Side-chain recognition between a minibinder and a C40 family peptidase

The target is a C40 family peptidase from Clavibacter.

Target sequence: PQQPAPSRPAPAPAPAPAPAPSGNAAQVAIAFAKSQLGEPYQLGGAGPSQWDCSGLVMMAYRAAGIDVGSHSVSSQYNRMQAQGRLVPFSQRQAGDIIFWNSGGGFYHDAISLGGDTIIAAPKPGDVVKIQGLWGGSDLMPYVGRPG

Starting binder sequence: QEEFDPKDALRQLFPFVSQDPGLAGKLTKEEFERILKYAEENPEKVAEALRQLSGILNKMTPEDIVRLLREIAKSPEKILEIVRKLRERGFRLR

Computed backbone of the complex, before any changes:
Amino acid sequence: PQQPAPSRPAPAPAPAPAPAPSGNAAQVAIAFAKSQLGEPYQLGGAGPSQWDCSGLVMMAYRAAGIDVGSHSVSSQYNRMQAQGRLVPFSQRQAGDIIFWNSGGGFYHDAISLGGDTIIAAPKPGDVVKIQGLWGGSDLMPYVGRPG
Amino acid sequence: QEEFDPKDALRQLFPFVSQDPGLAGKLTKEEFERILKYAEENPEKVAEALRQLSGILNKMTPEDIVRLLREIAKSPEKILEIVRKLRERGFRLR
């Protein structure tokens, strides 16, 4: 079924223990993404040493044997939606794909490390990094759970 | 190496688009939409332009990126010419 349009994020959760990975595929994807820490962002990049946001997500899950969609944020969201793999943002776990939409279109995604921590290839001039969650009302109210 | 979707790749430049009215040094939403519309209609040409730009963007200031995008928004059909001129002159568009 079709997921609703983005809305404002849920209230901040109470402090919780470090989240467990959501499965073996999530563990593999996270390990892949972490092995790219410090490598430069490059628009259109999908490795081996330069990455954009959806390129990193695509290849991280491909290392886990999962096709999350093409090299495109919207393709990855649409594939999760078509497969019934969207999960409410408030229930996010390590390995989930977090999506940003401006209201005019998808513009970013990242892999959750649990809670408010993500690993991403953020923007030109930056590097693959672990960082705090950002985006406010641009955050989609659903995450993708590929495996 | 898998080809990326040029329209969705361009959307990753959204942080350079103004979120606030009157914020100087950012691309307007209307300008950005003109580029995206062209990319939808001309995906191969835009993909080629982005491939030629990919390493250069990392070395540009945010102000230079906005100037580039604004120049493209004025005449999106000239994107390859604009990128060629940028490469010939380093990062200057003027």

All structures and binding outcomes described here come from computation, not from measurement.

The first design, R11Q+Q12V, alters the binder's first helix. Arg11 hydrogen-bonds to the target's Gly104 backbone and rests on Gly105, Phe106 and Tyr107, while Gln12 hydrogen-bonds to the target's Tyr41, Asp52 and Cys53 backbone. The change seems to hurt predicted binding badly, so the starting binder remains the baseline. No reliable bound arrangement emerges. Valine cannot make glutamine's side-chain hydrogen bonds, though either mutation could be responsible.

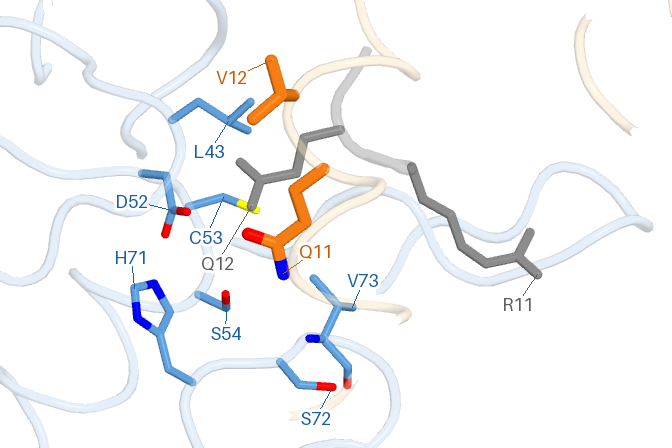
R11Q+Q12V laid onto the earlier pose near target Leu43, Asp52 and Cys53, with old side chains gray, new ones orange and target residues blue. Only one of the repeated predictions is pictured each time, with dashes for its possible hydrogen bonds; the text counts only contacts that most of the models share.

F4Q+R11V replaces Arg11 together with Phe4, a loop residue lying against target Gly44. The variant is predicted to be a worse binder than the baseline. Gln4 hydrogen-bonds to the target's Asp52 and His71, but Val11 retains only Tyr107. The new polar contacts may not repay the loss of an aromatic ring and of arginine's reach.

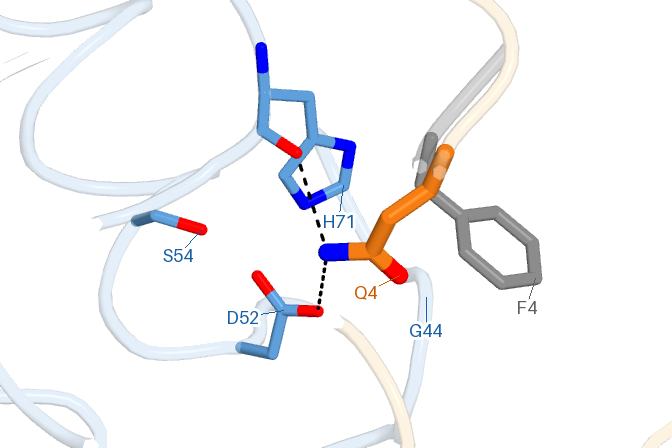
F4Q beside target Gly44, Asp52, Ser54 and His71.

G55N+N58W changes the loop after the binder's third helix, where Gly55 grazes target Gln42 and Asn58 hydrogen-bonds to the target's Tyr41 backbone. Carrying these mutations, the binder forms a weaker modelled interaction than the baseline. Both new residues merely brush the target, and binder Phe14 loses contact with target Ser102 and Tyr107. Tryptophan may be too bulky to settle here.

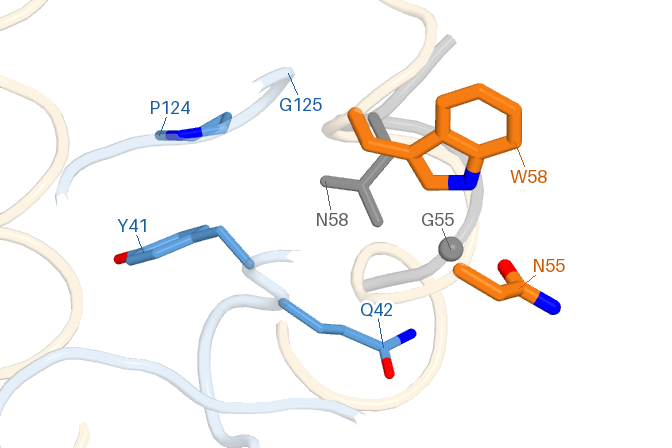
G55N+N58W near target Tyr41, Gln42, Pro124 and Gly125.

In the first helix, D8P+A9S replaces Asp8, which hydrogen-bonds to target Ser72 and Ser74, and Ala9, which sits against target Leu43. The change appears very damaging to predicted binding, and the binder cannot be placed with confidence. Proline removes the carboxylate and may distort the helix, while serine brings a hydroxyl to a nonpolar contact.

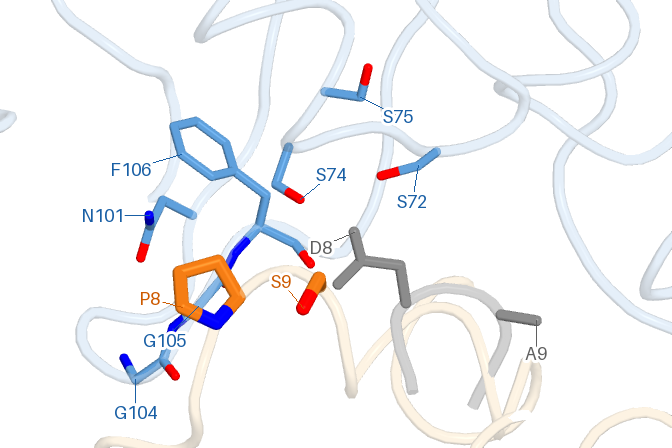
D8P+A9S laid onto the earlier pose near target Ser72, Ser74 and Ser75.

E2Q+L57K affects two binder loops. Glu2 forms a salt bridge with target Arg62, and Leu57 lies against target Pro124. The variant is expected to bind less well than the baseline. Neither new residue holds a lasting contact, and binder Ser54 and Asn58 lose their hydrogen bonds to the target, although Ile65 now meets Pro124. A charged lysine is probably a poor substitute at a hydrophobic contact, and losing the salt bridge may add to the cost.

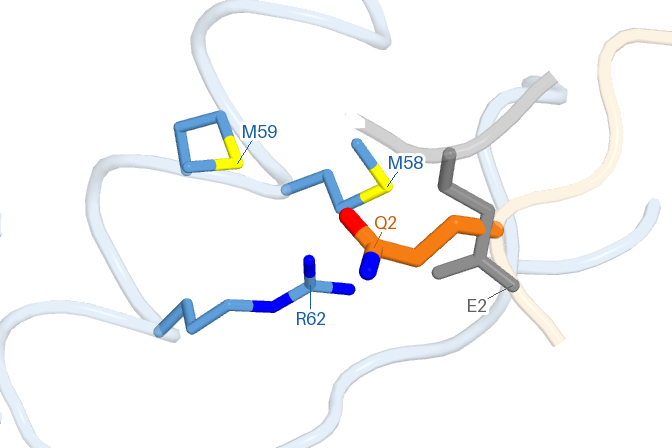
E2Q near target Met58, Met59 and Arg62, with the old binder laid onto the new pose.

D8H+Q12F puts rings in place of Asp8, the partner of target Ser72 and Ser74, and Gln12, the partner of target Tyr41 and Asp52. The computed interaction is far weaker than the baseline's, and its geometry is uncertain. Both rings may crowd the site, and phenylalanine cannot replace the amide's hydrogen bonds.

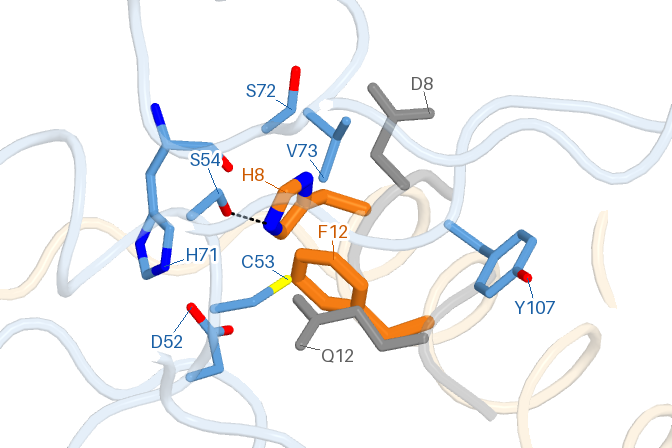
D8H+Q12F near target Asp52, Cys53, His71 and Ser72.

Q1R+I65F changes the binder's terminal Gln1, which has no stable partner, and Ile65 in its fourth helix, which skims target Pro124. The pair seems to hurt predicted binding. Arg1 remains free, Phe65 settles against Pro124, and binder Glu3 gains a backbone hydrogen bond with target His71. These added contacts leave the decline unexplained.

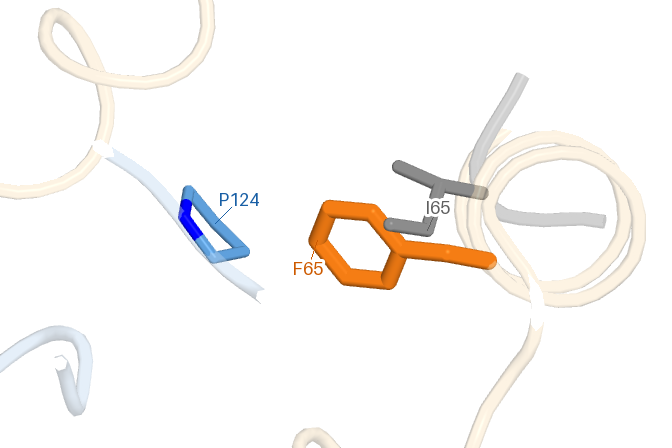
I65F beside target Pro124.

A9L+L57F enlarges Ala9 and Leu57, which touch target Leu43 and Pro124, respectively. The variant is modelled as a much worse binder than the baseline. Leu9 reaches the target's Leu43 and Gly44, Phe57 turns to Leu43, and binder Phe4 loses Gly44. The two larger side chains may overfill the space around Leu43.

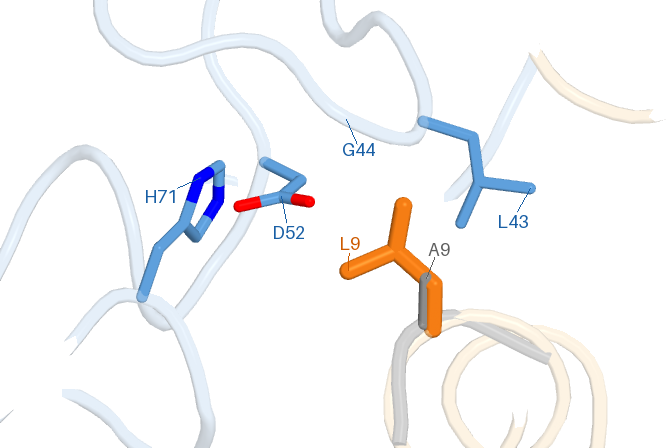
A9L near target Leu43, Gly44, Asp52 and His71.

E3L+R11V replaces Glu3, a loop residue only just touching target His71, and Arg11, which spans the target's Gly104 to Tyr107. With these mutations, the predicted interaction is far weaker than the baseline's, and no dependable pose is found. Valine's short reach is again a plausible cause, but the smaller loss with F4Q+R11V shows that the accompanying mutation also matters.

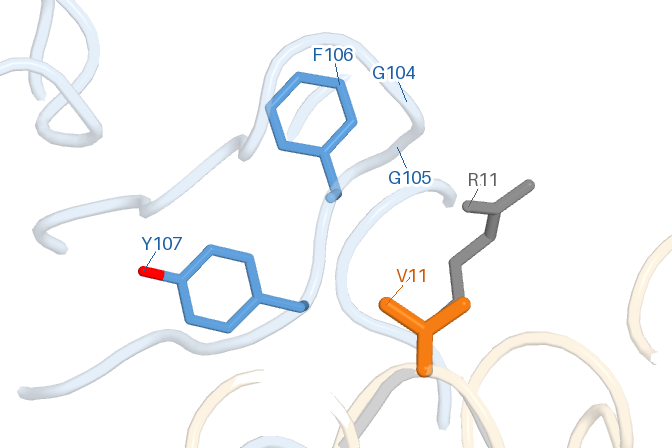
R11V beside target Gly104, Gly105, Phe106 and Tyr107.

F16Y+K29R changes Phe16, which rests on target Pro124 from the first helix, and Lys29, which has no persistent contact from the second. The change seems to help predicted binding, and this design becomes the baseline. Tyr16 only grazes Pro124, while Arg29 lightly touches target Ser102 and Gly104. Such faint contacts do not account for the gain or show which mutation supplies it.

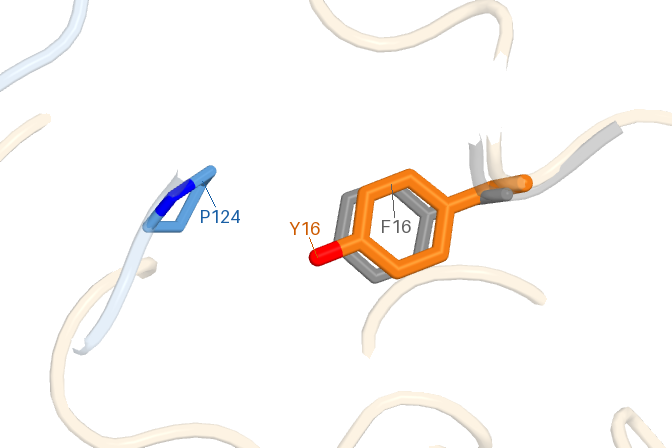
F16Y beside target Pro124.

E2Y+P15G is added next. In the new baseline, Glu2 has no stable partner, and Pro15, in the first helix, lies against target Tyr107. The variant is predicted to be a better binder and becomes the baseline, keeping F16Y+K29R. Tyr2 covers the target's Met58, Met59 and Arg62 and hydrogen-bonds to Arg62, while Gly15 has little contact with Tyr107. Binder Phe4 and Asp5 engage target His71, although Asp8 gives up its hydrogen bonds to target Ser72 and Ser74. Tyrosine plausibly suits this patch by offering a ring to the methionines and a hydroxyl to the arginine, but removing the helical proline may also contribute.

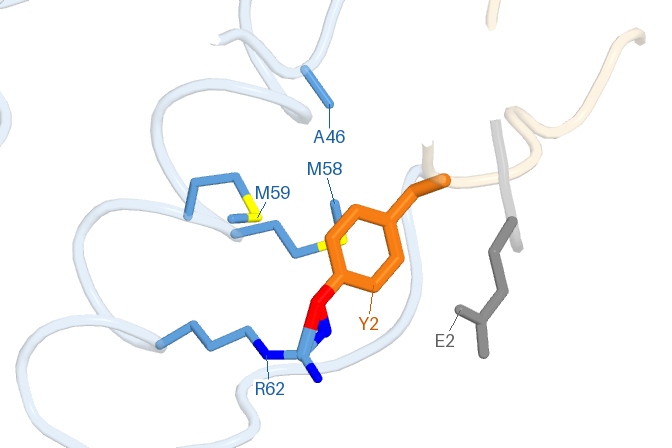
E2Y near target Met58, Met59 and Arg62.

N58T+K59D changes two binder loop residues. Asn58 now hydrogen-bonds to the backbone of target Tyr41 and Gly125, whereas Lys59 has no regular partner. The computed interaction roughly matches that of the baseline, which is retained. Thr58 just brushes Gly125, Asp59 stays free, and binder Leu57 gains contact with target Pro124. Asparagine's hydrogen bonds thus appear dispensable here, perhaps offset by the new packing.

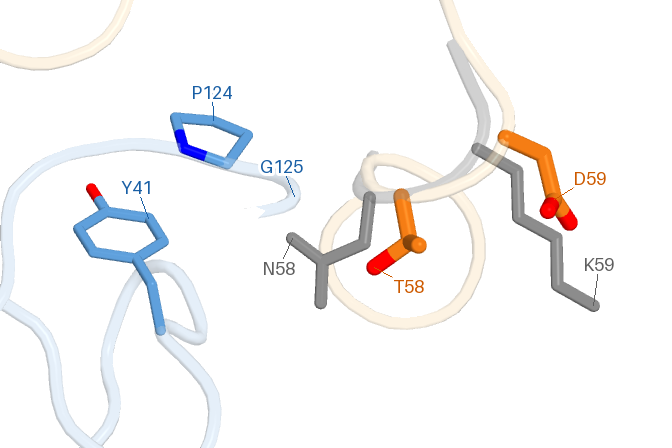
N58T+K59D near target Tyr41, Pro124 and Gly125.

Q12G+G15A removes the Gln12 side chain, which bonds to target Tyr41 and Asp52, and adds a methyl group at Gly15, on the fringe of target Tyr107. The change seems to weaken predicted binding severely. The binder shifts, and although Ala15 meets Tyr107, binder Gln19 and Arg29 lose hydrogen bonds to target Tyr107 and Gly103. The movement suggests that Gln12 helps hold the helix in register.

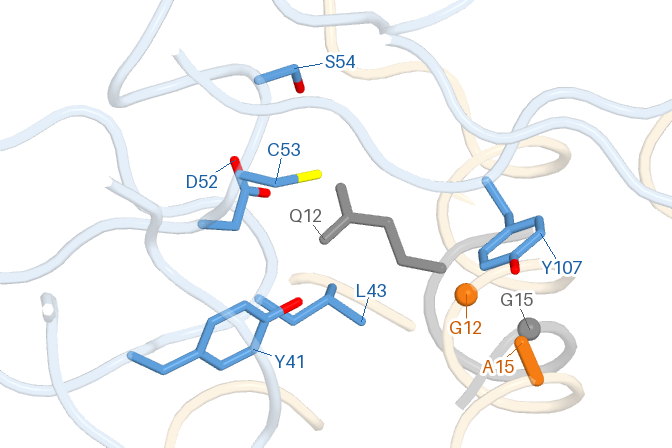
Q12G+G15A near target Tyr41, Asp52, Cys53 and Tyr107.

D8R+L13F again alters the first helix. Asp8 now hydrogen-bonds to the target's Ser54 and Val73 backbone, close to the like charge of target Asp52, and Leu13 touches target Leu43. The variant is expected to be a far worse binder than the baseline, and no convincing complex results. Arginine might relieve the repulsion, but it is much longer and cannot accept hydrogen bonds as aspartate does. Phe13 may add crowding.

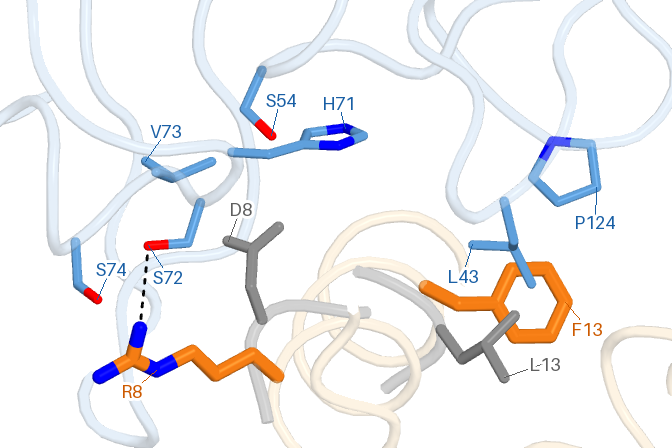
D8R+L13F near target Leu43, Ser54, Ser72 and Val73.

Q12S+E33D shortens Gln12, with its bonds to target Tyr41 and Asp52, and Glu33, a second-helix residue with no steady partner. The modelled interaction is much weaker than the baseline's. Ser12 bonds instead to the target's Tyr107 backbone, Asp33 remains free, and binder Gln19 and Arg29 again lose their hydrogen bonds. Polarity alone seems insufficient at position 12, where glutamine's length probably matters too.

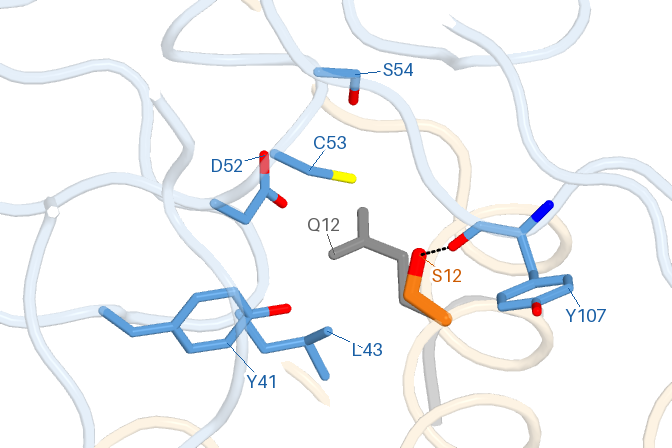
Q12S near target Tyr41, Asp52, Cys53 and Tyr107.

The best design overall carries E2Y+P15G+F16Y+K29R. It is predicted to bind far better than the starting binder, with a confidently modelled interface.

Final binder sequence: QYEFDPKDALRQLFGYVSQDPGLAGKLTREEFERILKYAEENPEKVAEALRQLSGILNKMTPEDIVRLLREIAKSPEKILEIVRKLRERGFRLR

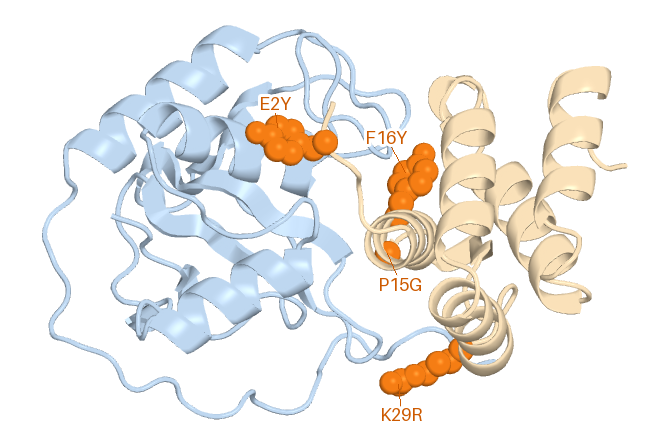
The final complex, with the target pale blue, the binder pale orange and side chains that differ from the start as orange spheres.

The predictions favor an interface carried by the binder's first helix, with Gln12 reaching target Tyr41 and Asp52, and a short hydrogen-bond acceptor, Asp8, near target Ser54 and Ser72. Every design replacing either residue fares far worse, although mutations always come in pairs and none is isolated. The models also prefer the long Arg11 against target Gly105 and Tyr107, and modest nonpolar residues, Ala9, Leu13 and Leu57, around target Leu43.

At the edges, the predictions favor aromatic Tyr2 on the target's Met58, Met59 and Arg62, and Phe4 on its Gly44 and His71. The preferred binder also has Gly15, Tyr16 against target Lys123 and Pro124, and Arg29 reaching the target's Gly103 backbone. Binder position 58 appears to accept either asparagine or threonine. The changes to avoid, by these predictions, are shortening residues 11 or 12, putting rings at 8 or 12, lengthening residue 8, adding charge at 57, and adding bulk at 58 or around target Leu43.